Side-chain replacements in a nanobody against an ASCH domain-containing protein

The target was an ASCH domain-containing protein from Actinomycetes.

Target sequence: MWPRIGALRTLALGTPGELRATLNTLVLAGVKTATAGRLAEYAEEGEELEQVGERLVLVDDNDALAGVVEITGVEVVRFGDVPWEFARAEGEGDRSIEEWRAGHSAYWARLGTPVDDDTPIVCLRLRLVSGGEGGVASGDLGT

Starting nanobody, numbered sequentially rather than by an antibody scheme: DVQLVESGGGLVQPGGSLRLSCAASESISSTVVMAWYRQGPGEQRELVAVIFGDGRTSYADSVKGRFTISRDNAKNMVYLLMSNLRPEDTAVYYCNRIQKGPWGQGTQVTVSS

Backbone model:
């Protein structure tokens, strides 16, 4: 079961460390507006899919609030059917859908949860609602 | 809103077959992804099989080639045909609307030699 902060589920992107910090920075900058996960993980964690309009707390490695996002889309698609438009919205620098698939396939293989083209993937769309205290960018919003 | 009732479980010998049924209280939209899950004693719930709105399917590696998920939208039914059953398949089986809906009570499958 994923942690809660108040009434809200937390969103912990990637693995702890540099990857999470990078992905959080992309969300806080408005560049990353999508994220993908394995449907099987929801069963393992005892979690229902997110719903459009649901707010999540983006967290850092200390489980501290880094920001608040709102879910704007939820779809379950086969890994091989994830469209390029979604991969671009992830904002992670992939230059093609093939590059996105290779990167995500390698990521999940490294975690011991490999995927193939038939694997159901939860495709979330999201937008930043507010930045957290750790966001140096909030000081820059006044410029 | 949609209530799901699982049935068709029972006691079966290794190598046997069962067909599980999932009755939905309302029409299942063709766009809704449906799934079967299972939970053995002291185990985490496991995603077993998925059927997408276009009829394509996905299976956990542990059941590939032995289980078949299908749906009959006219009857508001989802099925899981299980063949060549093994003791490791012993679990309570649940169907679910992945996007919405509560969990049912499940149906027990026991594979015992």
């Amino acid at each position: 079961m994923w942690p809660r902060i108040g009434a809200l589920r937390t969103l912990a992107l990637g693995t702890p460390g540099e990857l999470r910090a990078t992905l959080n920075t992309l969300v806080l900058a408005g560049v990353k507006t999508a994220t993908a996960g394995r449907l099987a993980e929801y069963a393992e964690e005892g979690e229902e899919l997110e719903q459009v309009g649901e707010r999540l707390v983006l967290v850092d490695d200390n489980d501290a609030l880094a920001g608040v996002v709102e879910i704007t889309g939820v779809e379950v698609v086969r890994f091989g059917d994830v469209p390029w438009e979604f991969a671009r919205a992830e904002g992670e620098g992939d230059r093609s859908i093939e590059e996105w698939r290779a990167g995500h396939s390698a990521y999940w293989a490294r975690l011991g949860t490999p995927v193939d083209d038939d694997t159901p993937i939860v495709c979330l769309r999201l937008r930043l609602v507010s930045g957290g205290e750790g966001g140096v960018a909030s000081g820059d919003l006044g410029t | 809103d949609v209530q799901l009732v699982e049935s068709g479980g029972g006691l079966v010998q290794p190598g046997g077959s069962l067909r599980l049924s999932c009755a939905a209280s309302e029409s299942i939209s063709s766009t809704v992804v449906m799934a079967w899950y299972r939970q053995g004693p002291g185990e985490q719930r496991e995603l077993v099989a998925v059927i997408f709105g276009d009829g394509r399917t996905s299976y956990a590696d542990s059941v590939k080639g032995r289980f078949t998920i299908s749906r009959d939208n006219a009857k508001n039914m989802v099925y899981l045909l299980m063949s060549n059953l093994r003791p490791e398949d012993t679990a309570v089986y649940y169907c679910n609307r992945i996007q919405k809906g509560p969990w049912g009570q499940g149906t027990q499958v026991t594979v015992s030699s």

All structures and binding effects described here came from prediction, not from measurement.

Trial 1. For S58N, the model expected binding to fall sharply. In the binder's CDR2, S58 had rested against target D118 and P120 and hydrogen-bonded to the D118 backbone. With asparagine, the binder could not be placed reliably. Asparagine can also form hydrogen bonds, but it is larger than serine and may not have fitted so close to the target's main chain. The starting design remained the parent sequence.

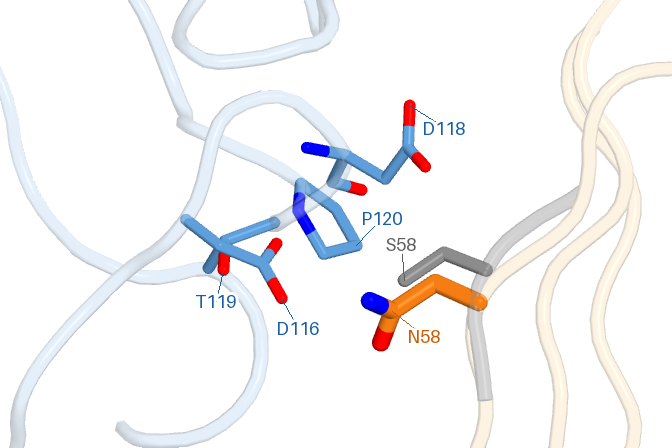
Binder S58N beside target D116, D118, T119 and P120, with the old side chain in gray, the new one in orange and target residues in blue. The close-ups each come from a single predicted structure, whose polar contacts are dashed; the discussion ignores those that don't recur across predictions.

Trial 2. Checked in silico, I98V looked like an upgrade. In CDR3, I98 had touched the hydrophobic target residues L39, L49 and V76. Valine, one carbon smaller, kept L39 and V76 but gave up L49, while binder framework residue W103 gained a hydrogen bond to target E48. The shorter side chain may have let this part of the binder settle more comfortably. V98 was carried forward.

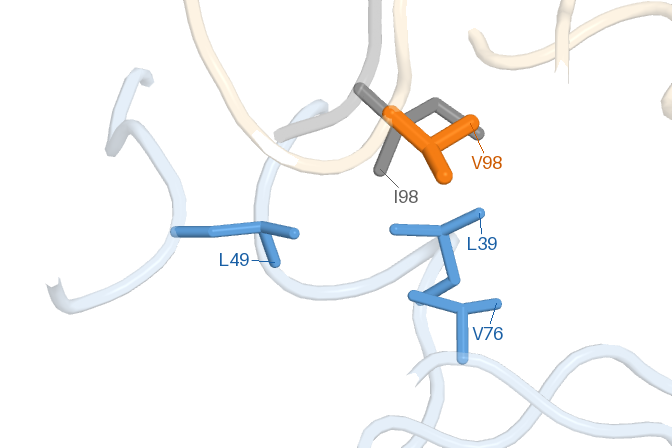
Binder I98V with target L39, L49 and V76.

Trial 3. F52Y likely made a better binder than the parent sequence, according to the prediction. In CDR2, F52 had lain across target strand residues V76, V77, R78 and P120. Tyrosine kept R78 and P120 and added a hydrogen bond to the target D118 backbone, while binder S58 lost contact with P120. Retaining a ring and giving it a hydroxyl anchor apparently outweighed the lost packing. Y52 joined V98 in the parent sequence.

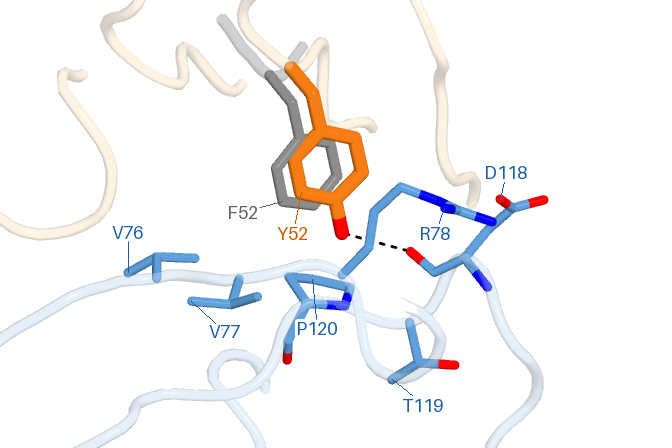
Binder F52Y with target V76, V77, R78, D118 and P120.

Trial 4. The modelled interaction of the V33I variant lost strength against the parent sequence. In CDR1, V33 had only grazed target V76, and isoleucine made fuller contact. However, binder V98 lost V76, and binder Y52 lost target P120 and its hydrogen bond to D118. Y52 gained target V77, and binder S58 recovered P120 and its own bond to the D118 backbone, but this apparently did not compensate. The added bulk may have displaced better-placed neighbors, and V33 was retained.

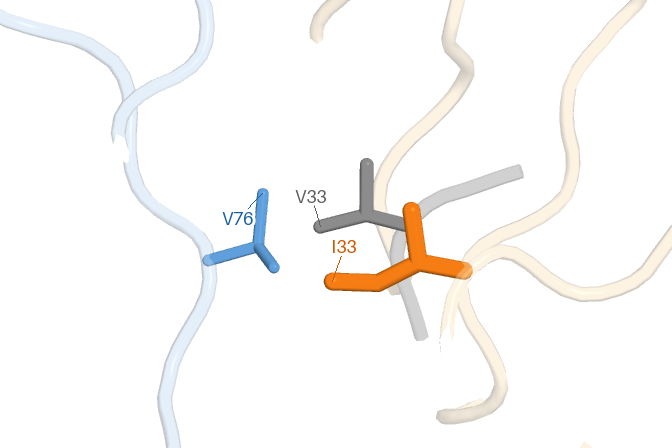
Binder V33I next to target V76.

Trial 5. V50I and T57H were evaluated together, and this binder was predicted to bind far more weakly than the parent sequence. Within CDR2, V50 had sat against target P120, while T57 had scarcely reached target D118. No dependable complex emerged for the variant. Crowding at P120 was one possible cause, but the two replacements could not be judged separately. Neither was kept.

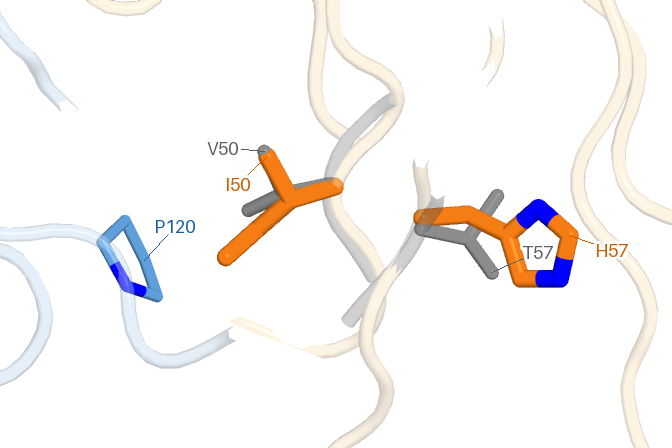
The V50I and T57H variant laid onto the parent sequence's pose, with target P120.

Trial 6. For S58G with Q99N, the model expected a large drop in binding. Binder S58 had contacted target D118. In CDR3, Q99 had lain against target Y42, E48 and L49, with a hydrogen bond to the E47 backbone and a backbone-to-backbone bond with L49. The variant docked differently, with G58 brushing target A29 and V31 and N99 meeting target L19. Shortening the glutamine or making CDR2 more flexible could have undermined the original fit, and the pair was discarded.

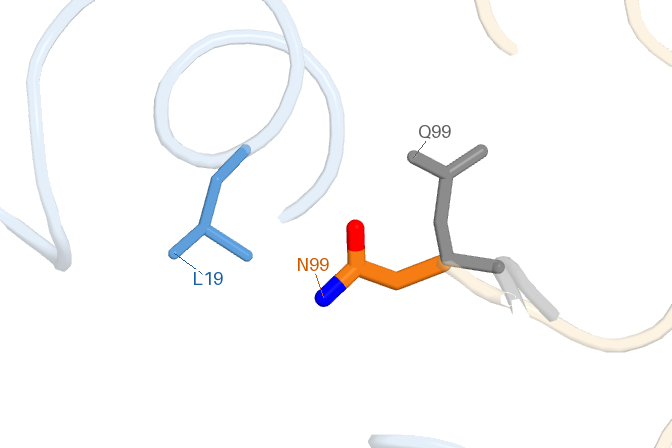
Binder Q99N near target L19, with the old binder laid onto the new pose.

Trial 7. Tested computationally, T57R with S58T looked like a severe downgrade. Both CDR2 positions had been near target D118, with S58 in contact and T57 at the fringe. The variant had no convincing placement. Threonine's extra methyl group may have crowded position 58, or the long, positive arginine may have been unwelcome near target R78. The parent sequence stayed unchanged.

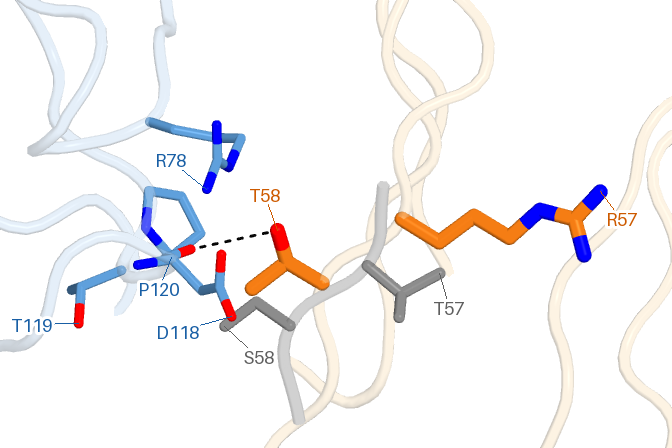
Binder T57R and S58T with target R78, D118, T119 and P120.

Trial 8. V33L with G101F gave what was likely, by prediction, a much poorer binder than the parent sequence. Binder V33 had made only glancing contact with target V76, as had G101 in CDR3 with target E48. The variant's position on the target was uncertain, so no new contacts explained the result. Both replacements added bulk, and losing glycine may also have restricted the shape of CDR3. Both were dropped.

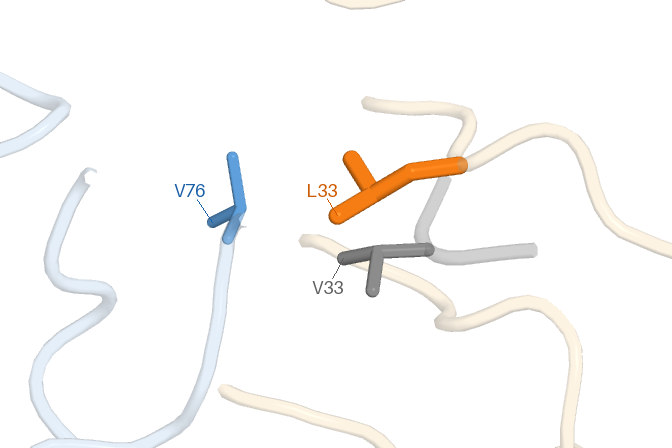
Binder V33L next to target V76.

Trial 9. With R56K and S58G, the computed interaction gained strength over the parent sequence. In CDR2, R56 had lain against target R78 despite their like charges, and by this stage lacked the salt bridge to target D81 seen in the starting design. Lysine stayed beside R78 and restored that bridge, while glycine at 58 kept only a faint contact with target D118. The recovered charge pair was a plausible source of the gain, although neither replacement was tested alone. Both entered the parent sequence.

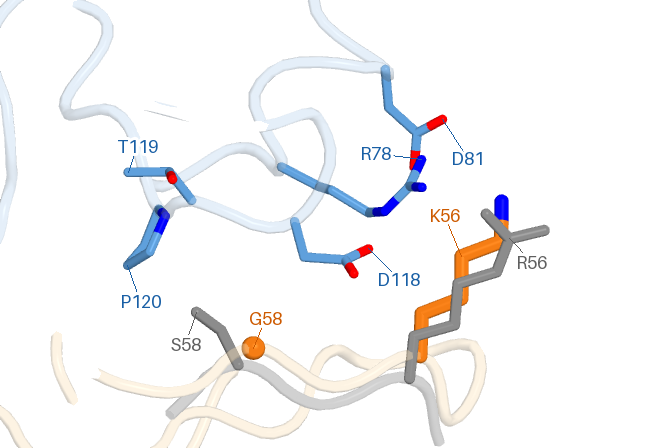
Binder R56K and S58G with target R78, D81, D118, T119 and P120.

Trial 10. On evaluation, the binder carrying D54F and Q99V was expected to bind much more weakly than the parent sequence. In CDR2, D54 had sat near the similarly negative target D81, and binder Q99 had contacted target L49. Removing a like-charge pairing can help, but this variant could not be docked with any certainty. Either hydrophobic replacement might have disturbed its loop, and neither was adopted.

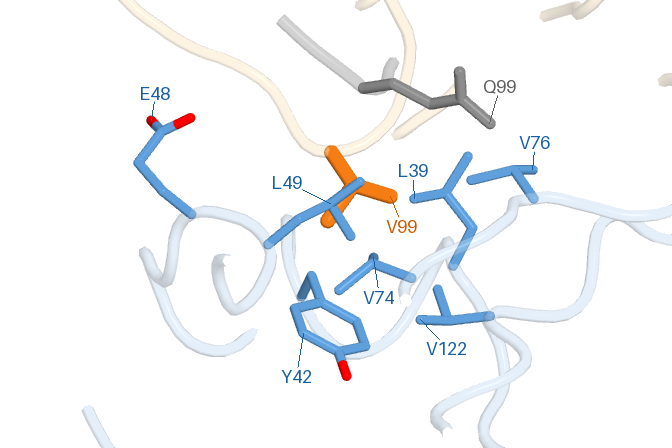
Binder Q99V, with the variant laid onto the parent sequence's pose, among target residues including Y42, E48, L49 and V76.

Trial 11. For T57V, the model expected binding to hold about level. Both side chains at this CDR2 position only skimmed target D118. Valine has nearly the shape of threonine but carries a methyl in place of the hydroxyl, which suggested that the hydroxyl contributed little. The parent sequence kept T57.

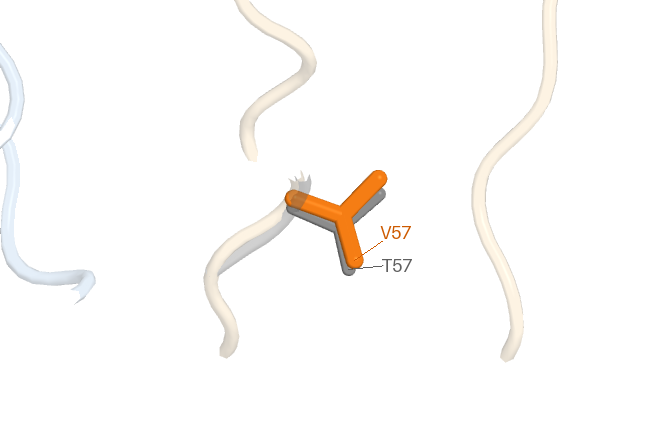
Binder T57V, with no target residue close enough to be drawn.

Trial 12. In silico, V50N with Y52K looked like a major downgrade. Both original CDR2 residues had pressed on target P120, and Y52 had also engaged target R78 and the D118 backbone. No trustworthy binding arrangement was found. The pair replaced a nonpolar side chain and a ring with polar groups and could have brought more positive charge toward R78, either of which may have hurt. It was not carried forward.

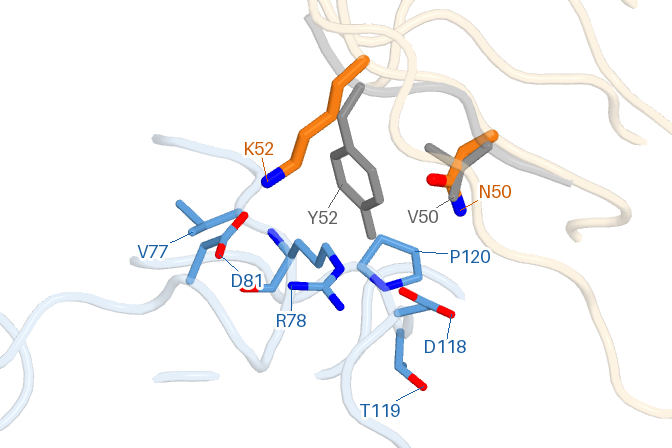
The V50N and Y52K variant laid onto the parent sequence's pose, with target residues including R78, D81, D118 and P120.

Trial 13. Q99F, as modelled, likely made a far poorer binder than the parent sequence. Phenylalanine kept this CDR3 position's contact with target L49 and also reached V74 and E75, but binder K56 lost its salt bridge to target D81. Accommodating the ring may have shifted the binder enough to harm CDR2, so that extra local contact came at a greater cost elsewhere. Q99 stayed.

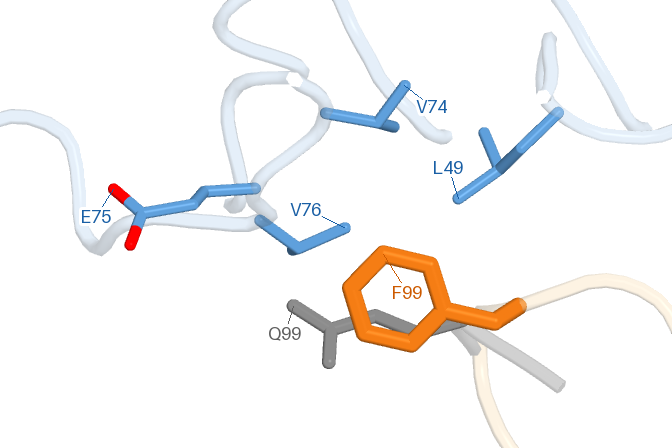
Binder Q99F with target L49, V74, E75 and V76.

Trial 14. The predicted interaction of the Y52Q variant lost a great deal of strength against the parent sequence. Binder Y52 had packed against target R78 and P120 and bonded to the D118 backbone. Glutamine instead met target V31 in a different docking arrangement. Its ability to hydrogen-bond was apparently no substitute for a broad, flat ring, and Y52 was retained.

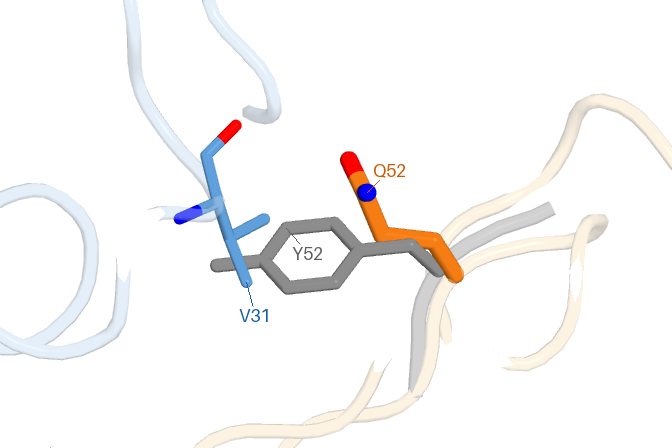
Binder Y52Q near target V31, with the old binder laid onto the new pose.

Trial 15. Y52T was evaluated, and this binder was computed to bind far more weakly than the parent sequence. The binder again moved, and position 52 traded target R78, P120 and D118 for V31. Threonine has a hydroxyl, but was probably too short to span the surface that tyrosine had covered. The replacement was discarded.

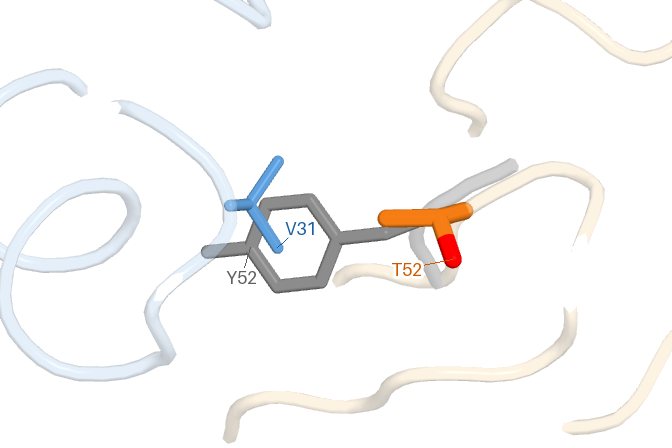
Binder Y52T near target V31, with the old binder laid onto the new pose.

The best design overall came from trial 9 and carried F52Y, R56K, S58G and I98V. It was predicted to bind far better than the starting nanobody, and its interface was modelled with confidence.

Final sequence: DVQLVESGGGLVQPGGSLRLSCAASESISSTVVMAWYRQGPGEQRELVAVIYGDGKTGYADSVKGRFTISRDNAKNMVYLLMSNLRPEDTAVYYCNRVQKGPWGQGTQVTVSS

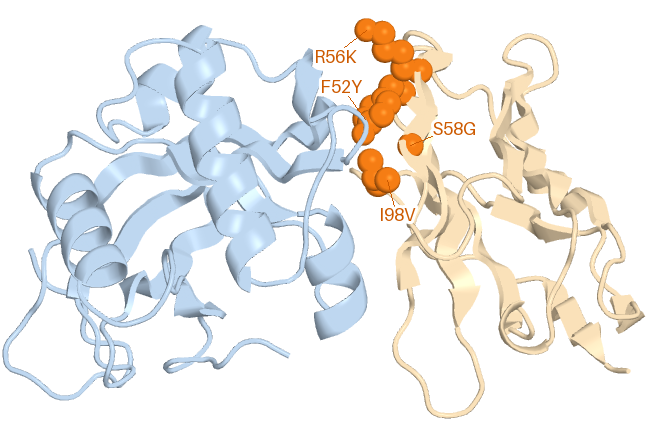
The whole final complex, with the target in pale blue, the binder in pale orange and the side chains that differ from the start as orange spheres.

In CDR2, the predictions favored an aromatic ring at binder position 52 against target R78 and P120, preferably tyrosine, which also reached the D118 backbone. Around it they favored valine at 50 against P120, and lysine at 56, bridging to target D81, in combination with glycine at 58. In CDR3 they favored a compact valine at 98 on target L39 and V76, and glutamine at 99 beside target L49. The binder's framework completed the interface, although these positions were never varied: Y37, Q44 and L47 lay against the target's helical residues between L39 and E44, K64 formed a salt bridge with target D116, and W103 hydrogen-bonded to target E48.

The predictions argued against removing the ring at binder position 52, enlarging 33, going beyond the size of serine at 58, or placing phenylalanine at 99. Position 57 tolerated a side chain of similar shape, while replacements at 50, 54 and 101 fared badly only as members of pairs and could not be judged alone. Overall, the modelled target favored modest changes that came with a hydrogen bond or salt bridge over added hydrophobic bulk.